# Side-chain recognition between an antibody Fv and a heavy-metal-associated domain

The target was the heavy-metal-associated domain-containing protein of a Chloroflexota bacterium.

Target sequence: MAATSTLTRTAPDISCEHCANAITGALTAIDGVAAVSVDVDEKRVDVEYDAAATTDEQIDAVLEEEGYPPLR

Starting Fv, numbered sequentially along each chain: VH: QVQLVQSGAEVKKPGASVKVSCKASGYTFTTQIIHWVRQAPGQGLEWMGRISPYNGGPHYAPRLQDRVTMTRDTSTSTVYMELSSLRSEDTAVYYCARDDSPSPYYIDVWGQGTTVTVSS VL: DVVMTQSPLSLPVTLGQPASISCKSSQSLLSGFGNNNLNWFQQRPGQSPRRLIYKASNRDSGVPDRFSGSGSGTDFTLKISRVEAEDVGVYYCMQGLISPGTFGQGTRLEIK

Computed backbone of the complex, before any changes:
Amino acid sequence: MAATSTLTRTAPDISCEHCANAITGALTAIDGVAAVSVDVDEKRVDVEYDAAATTDEQIDAVLEEEGYPPLR
Amino acid sequence: QVQLVQSGAEVKKPGASVKVSCKASGYTFTTQIIHWVRQAPGQGLEWMGRISPYNGGPHYAPRLQDRVTMTRDTSTSTVYMELSSLRSEDTAVYYCARDDSPSPYYIDVWGQGTTVTVSS
Amino acid sequence: DVVMTQSPLSLPVTLGQPASISCKSSQSLLSGFGNNNLNWFQQRPGQSPRRLIYKASNRDSGVPDRFSGSGSGTDFTLKISRVEAEDVGVYYCMQGLISPGTFGQGTRLEIK
Repeated sequence: MAATSTLTRTAPDISCEHCANAITGALTAIDGVAAVSVDVDEKRVDVEYDAAATTDEQIDAVLEEEGYPPLR
Repeated sequence: QVQLVQSGAEVKKPGASVKVSCKASGYTFTTQIIHWVRQAPGQGLEWMGRISPYNGGPHYAPRLQDRVTMTRDTSTSTVYMELSSLRSEDTAVYYCARDDSPSPYYIDVWGQGTTVTVSS
Repeated sequence: DVVMTQSPLSLPVTLGQPASISCKSSQSLLSGFGNNNLNWFQQRPGQSPRRLIYKASNRDSGVPDRFSGSGSGTDFTLKISRVEAEDVGVYYCMQGLISPGTFGQGTRLEIK
């Protein structure tokens, strides 16, 4: 049984490495997030997290707050 | 070059508190998690917790969460670890350590260590 | 907590001979992204730990190629193909996939 859950989102406003750094900093600060990967070219964010500690709704909310609202 | 430089050795009495600093340089301070790890004399490594320099959010080891506080100051690129209600078993070398990637548990760079001695 | 169990805890080795250190976790360290969240650190006498291996098998920059890591899931191995005098120290495995981060007990490598 996998110890963690994963989430993939497209965030169209990602445009540069500064965006990737901001997303990474904000998401890794969430309790329960174990890994973040940002693909600037594909505008994709992949998040690994402990579902007992956080939720996809909380992750989405942080993306929105940082200015990178995800498509679902 | 990435560096983590810690404050100097401390001698404390039981019941006191200690605050150790860790100044980061050579990278963008807010993008990398900082961990704190300690090592009692002759013993192994014990993870104490981590802090996000991005927003200051800490996560503590459950056994220490009642006594440890981690903070950061982005203007000086410095993180702090404070341990209160010190006991003799808290005698250890305290390390800060940087996460090398977006995965917060791939520690890559360690500070030089700060010796804290708790004795009456 | 994830328990990390190293064996052996003491490892006397003849110079030039291979050494092998086992690390077993109480639960899988395979992440949802397919990486094994397992680090190996070397701590030489009197020094801070130094990362040798990350993601179970990736050698860190500047680490000699005589060090290699392998394994997946719950069973991991650090190998030194030819032990040199400078390899004396304590070796630790660590996971951080599941909070709190945890270390193995350490394996003391000595030249006999």

None of these binders was made or assayed, and all structures and effects on binding are predictions.

## CDR-H3 and the flanking loops

The first candidate combined VH Y54N/P104F with VL I98A. VH Tyr54 had lain against target Gly25, Ala26 and Glu66, hydrogen-bonding to the last; VH Pro104 had rested on target Ala34, and VL Ile98 had grazed target Ala3. The candidate was inferior by the score, and the starting design remained the parent. No reliable binding geometry emerged. Loss of the tyrosine ring or crowding at VH 104 could have been responsible.

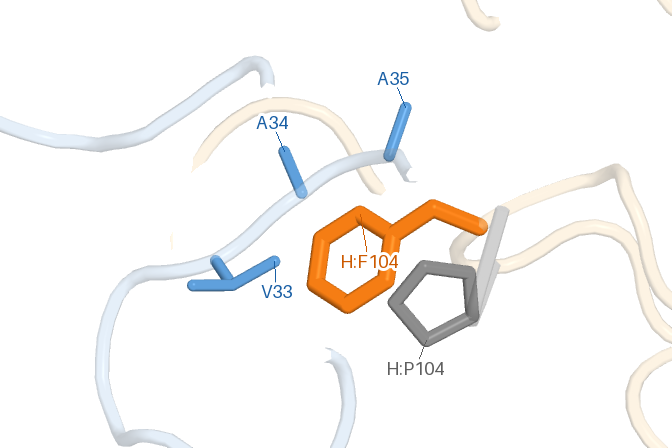
VH P104F laid onto the parent's pose near target Val33, Ala34 and Ala35, with the old side chain gray, the new one orange and target residues blue. These views use one predicted model apiece and draw its polar contacts as dashes; only those that persist from model to model count as bonds in the text.

Next came VH S101I/P102G with VL N37Y. Of the original residues, only VH Pro102 had a steady contact, with target Val36. Predicted affinity increased greatly, and this candidate became the parent. VH Gly102 formed a backbone-to-backbone hydrogen bond with target Val36, plausibly because glycine has the amide hydrogen that proline lacks. VH Ile101 brushed target Asn21 and Thr24, and VL Tyr37 replaced VL Phe33 against target Ala35. VL Ser31 gained a hydrogen bond to target Glu48, while VL Gly32 lost one to target Thr4. Any of the three mutations could have contributed.

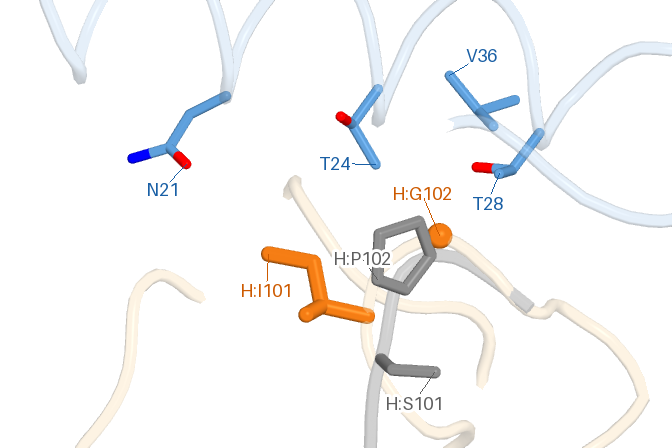
VH S101I/P102G with target Asn21, Thr24, Thr28 and Val36.

VH T31F was then joined with VL G32S/S99R. VH Thr31 had touched target Asn21, the VL Gly32 backbone had hydrogen-bonded to target Glu48, and VL Ser99 to target Asp31. The candidate was far inferior by the score. Yet VH Phe31 covered target His18, Asn21 and Ala22, and VL Arg99 formed salt bridges with target Asp31 and Asp50. VL Ser32 lost the backbone bond and only skimmed target Thr6. A need for glycine's flexibility in that loop may have outweighed the added contacts.

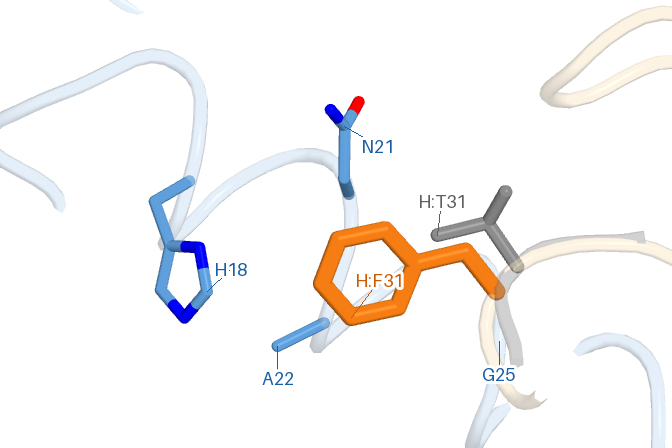
VH T31F with target His18, Asn21, Ala22 and Gly25.

## CDR-H2 along the target helix

VH Y54R changed only the residue that had met target Gly25, Ala26 and Glu66. Predicted affinity decreased sharply, and the Fv could not be placed with confidence. Although arginine might have paired with the glutamate, a flat ring probably suited the shallow helix surface left by glycine and alanine better than a flexible, charged chain.

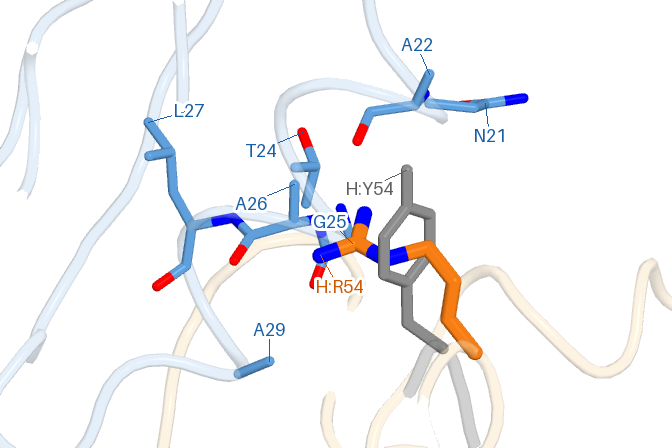
VH Y54R laid onto the parent's pose beside target residues including Ala22, Gly25, Ala26 and Ala29.

VH R50G removed a side chain that had hydrogen-bonded to the backbone of target Thr28. The result was far inferior by the score, with no dependable model of the complex. Glycine could not replace that bond and may also have loosened the base of CDR-H2.

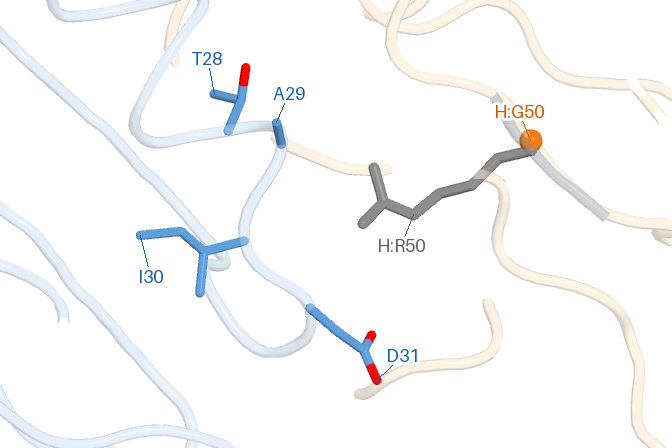
VH R50G laid onto the parent's pose near target Thr28, Ala29, Ile30 and Asp31.

The following candidate paired VH H59K with VL S31D. The histidine had leaned on target Asp31, and the serine had hydrogen-bonded to target Glu48. Predicted affinity decreased greatly, and the binding mode was uncertain. Repulsion between the new aspartate and target Glu48 was a plausible cause, though neither mutation was tried alone.

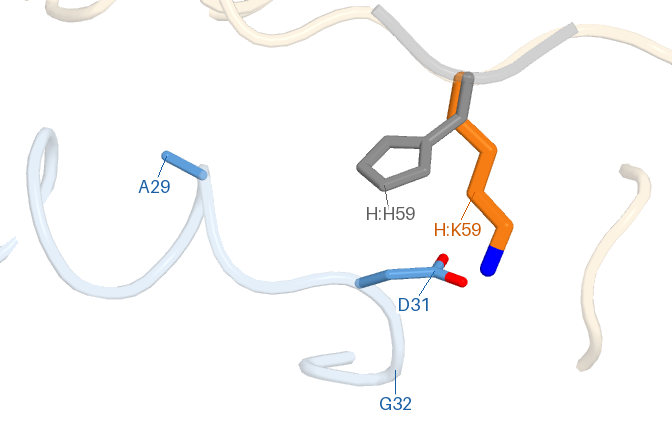
VH H59K laid onto the parent's pose near target Ala29, Asp31 and Gly32.

## The target's Ala34 to Val36 strand and neighboring helix

VH S103N was combined with VL Y37M. The serine had lightly touched target Ala34, and the tyrosine had sat against target Ala35. The candidate was superior by the score and became the parent. VH Asn103 only grazed those two alanines, and VL Met37 had no steady contact, but VH Tyr105 now settled against target Ala34 and VL Ile98 against target Ala3. The benefit may therefore have come indirectly, through better seating of neighbors.

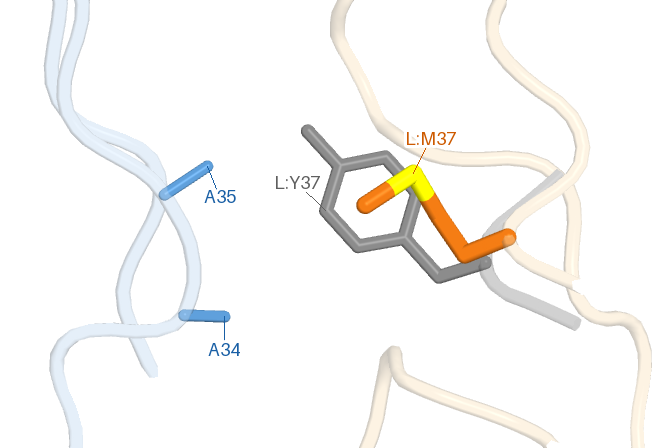
VL Y37M with target Ala34 and Ala35.

VH T31S/Y54V/N55V altered the threonine on target Asn21, the tyrosine at target Gly25, Ala26 and Glu66, and an asparagine in marginal contact with target Ala29. Predicted affinity decreased steeply, and no trustworthy pose was found. Valine offered neither ring nor hydroxyl, so the loss was consistent with the other replacements of VH Tyr54, although the accompanying mutations may have added to it.

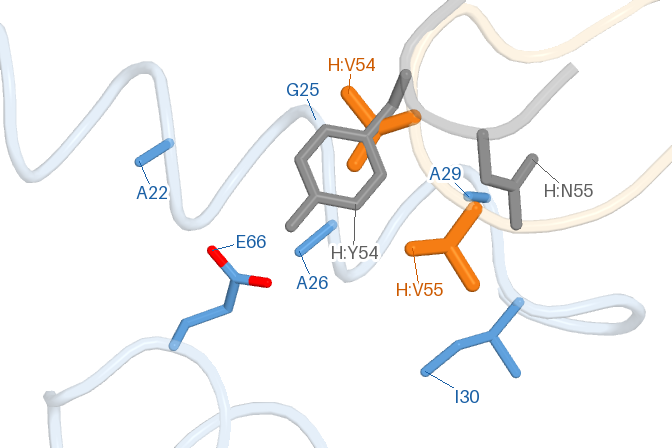
VH Y54V/N55V laid onto the parent's pose near target residues including Gly25, Ala26, Ala29 and Glu66.

Another candidate carried VH T31S/G102M and VL S31N. VH Thr31 had contacted target Asn21, VH Gly102 had bonded to the backbone of target Val36, and VL Ser31 by now only brushed target Glu48. It was far inferior by the score. The pose shifted: VH Ser31 kept its contact, but VH Met102 lost the backbone bond and merely skimmed target Val38, while VH Pro104 left target Ala34. A bulky side chain at VH 102 probably kept the two backbones apart.

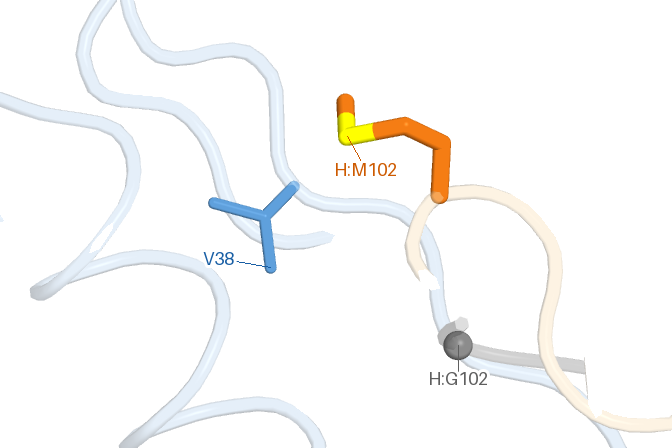
VH G102M near target Val38, with the parent laid onto the new pose.

## CDR-H3 and the light-chain contacts

VH Y105W was tried with VL S31H. The tyrosine had covered target Val33 and Ala34, and the serine had lain just within reach of target Glu48. Predicted affinity decreased greatly, leaving no well-defined complex. Both mutations added bulk, and either might have crowded the interface.

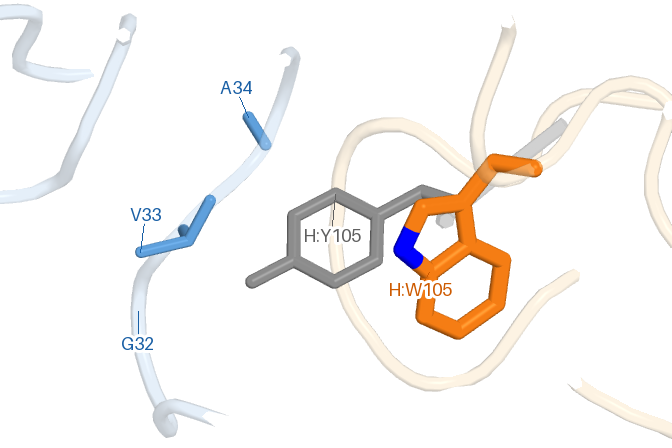
VH Y105W with target Gly32, Val33 and Ala34.

VL L97D replaced a leucine that had rested against target Thr4. This candidate was far inferior by the score and could not be docked reliably. Aspartate likely gave up nonpolar contact while bringing a negative charge into the neighborhood of target Glu48.

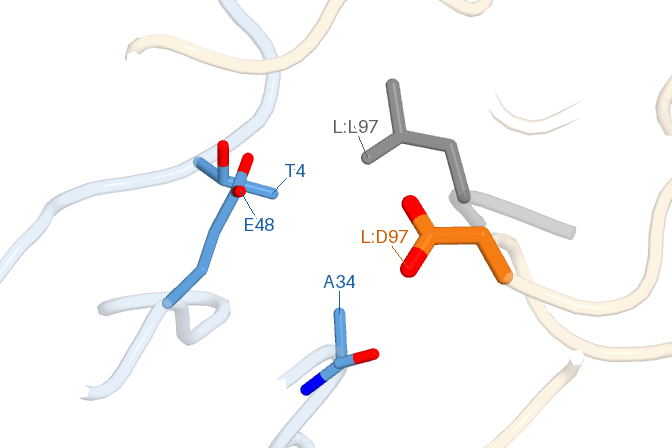
VL L97D laid onto the parent's pose near target Thr4, Ala34 and Glu48.

VH I101S restored the starting residue where isoleucine had made glancing contact with target Asn21 and Thr24. Predicted affinity decreased. Serine retained only a faint touch on target Thr24. This isolated change showed that the isoleucine contributed in this parent, perhaps by shielding the helix surface or shaping CDR-H3.

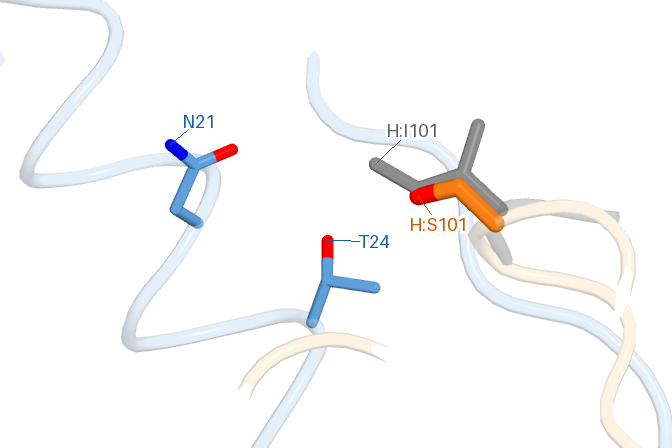
VH I101S with target Asn21 and Thr24.

VH Y105G and VL L97A together trimmed the side chains that had met target Val33 and Ala34 and target Thr4, respectively. The pair was far inferior by the score, and its placement on the target was unresolved. Lost packing at one or both sites was the likely reason.

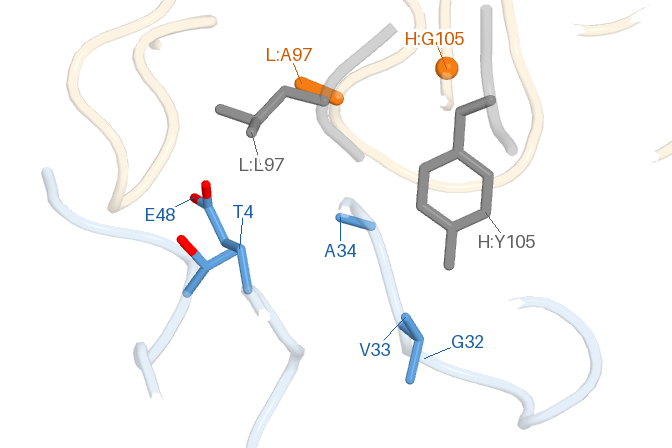
VH Y105G and VL L97A laid onto the parent's pose near target Thr4, Gly32, Val33, Ala34 and Glu48.

VL F33H exchanged the ring that had spanned target Thr6, Asp46, Val47 and Glu48. Predicted affinity decreased sharply, and no convincing pose remained. Despite its acidic residues, this patch of sheet seemed to favor a broad nonpolar ring over the smaller, polar imidazole.

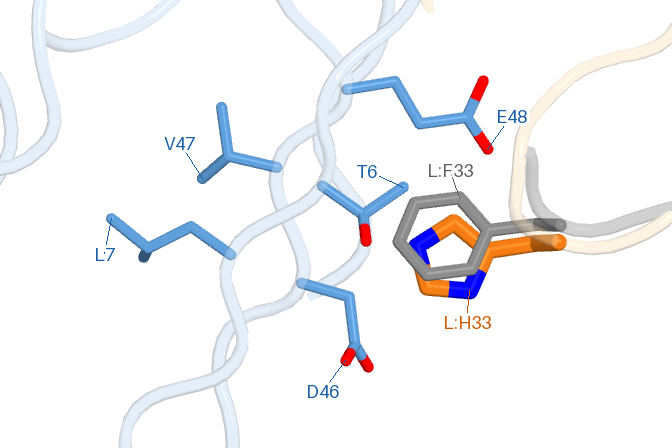
VL F33H with target Thr6, Leu7, Asp46, Val47 and Glu48.

## The heavy-chain loops around target Thr28 and Ala34

VH Y106N changed a residue with no steady target contact. The candidate was superior by the score and became the parent. Asparagine made no steady contact either, so the contacts did not explain the gain.

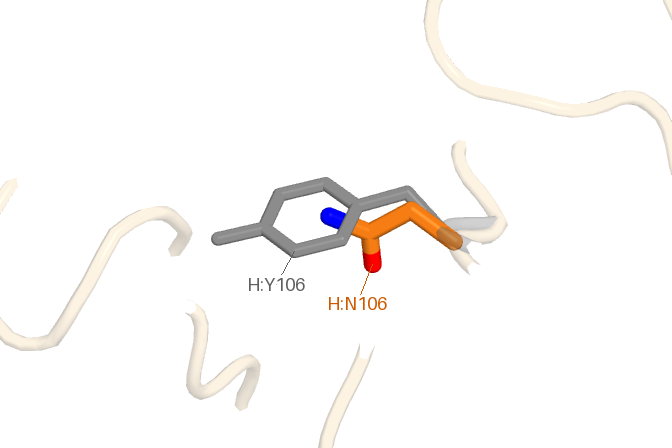
VH Y106N, with no target residue close enough to be drawn.

VH H59K/P104E/Y105G came next. The histidine had touched target Asp31, and the proline target Thr28 and Ala34. The tyrosine had covered target Val33 and Ala34 while hydrogen-bonding to the backbone of target Gly32 and Val33. Predicted affinity decreased. VH Lys59 made a salt bridge with target Asp31, but VH Glu104 lay against the like-charged target Glu48, VH Gly105 scarcely reached target Ala34, and VH Gly102 lost its backbone bond. Repulsion and lost packing probably outweighed both the salt bridge and new VL backbone bonds to target Ala3 and Thr4.

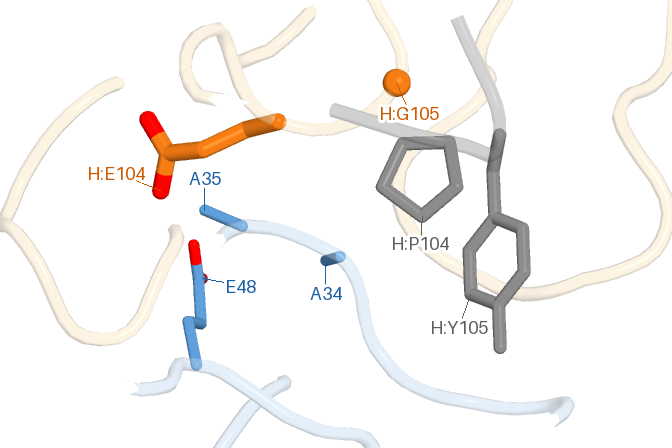
VH P104E/Y105G near target Ala34, Ala35 and Glu48, with the parent laid onto the new pose.

VH I33P replaced an isoleucine that had lain against target Thr28. It was far inferior by the score. Proline kept that contact, but VH Pro104 drew away from target Thr28, and VH Gly102 and Tyr105 lost their bonds to the backbone of target Val36 and Val33, respectively. New hydrogen bonds from VL Ser31 and Gly32 did not compensate. Proline may have distorted CDR-H1 and so displaced the adjacent CDR-H3.

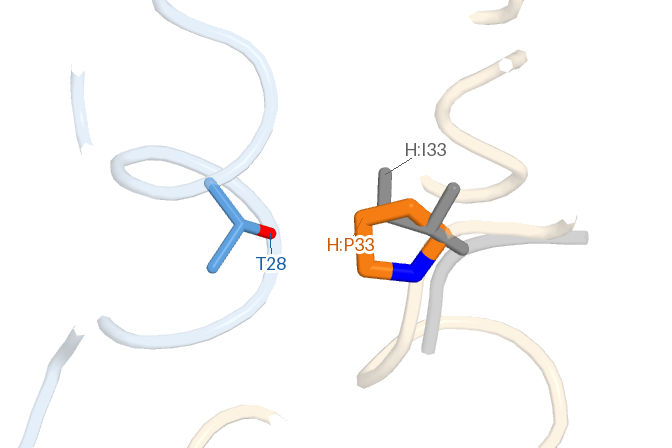
VH I33P with target Thr28.

## The interface as a whole

The best design was the candidate that introduced VH Y106N. Relative to the start it carried VH S101I/P102G/S103N/Y106N and VL N37M, and it was far superior by the score, with a confidently modelled interface.

Final sequence: VH: QVQLVQSGAEVKKPGASVKVSCKASGYTFTTQIIHWVRQAPGQGLEWMGRISPYNGGPHYAPRLQDRVTMTRDTSTSTVYMELSSLRSEDTAVYYCARDDIGNPYNIDVWGQGTTVTVSS VL: DVVMTQSPLSLPVTLGQPASISCKSSQSLLSGFGNNMLNWFQQRPGQSPRRLIYKASNRDSGVPDRFSGSGSGTDFTLKISRVEAEDVGVYYCMQGLISPGTFGQGTRLEIK

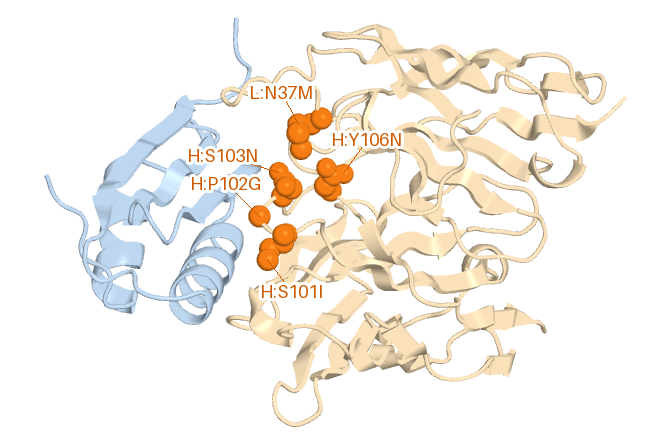
The whole final complex, with the target pale blue, the binder pale orange and side chains that differ from the start as orange spheres.

For this target, the predictions favored aromatic rings on both the helix and the sheet: VH Tyr54 over target Gly25 and Ala26, with a hydrogen bond to target Glu66, and VL Phe33 across target Thr6 and Asp46 to Glu48. Single mutations also supported nonpolar side chains at VL Leu97, VH Ile33 and VH Ile101, and keeping VH Arg50, although its hydrogen bond was not among the final contacts.

On the evidence of combined mutations, the predictions also favored glycine at VH 102 and VL 32, whose backbones bonded to target Val36 and Glu48, respectively, together with VH Pro104 and Tyr105 around target Ala34. They disfavored replacing these rings, adding bulk at the glycines, putting proline at VH 33, and placing acidic side chains near target Glu48. New salt bridges to target Asp31 brought no net predicted gain in candidates that also lost backbone hydrogen bonds.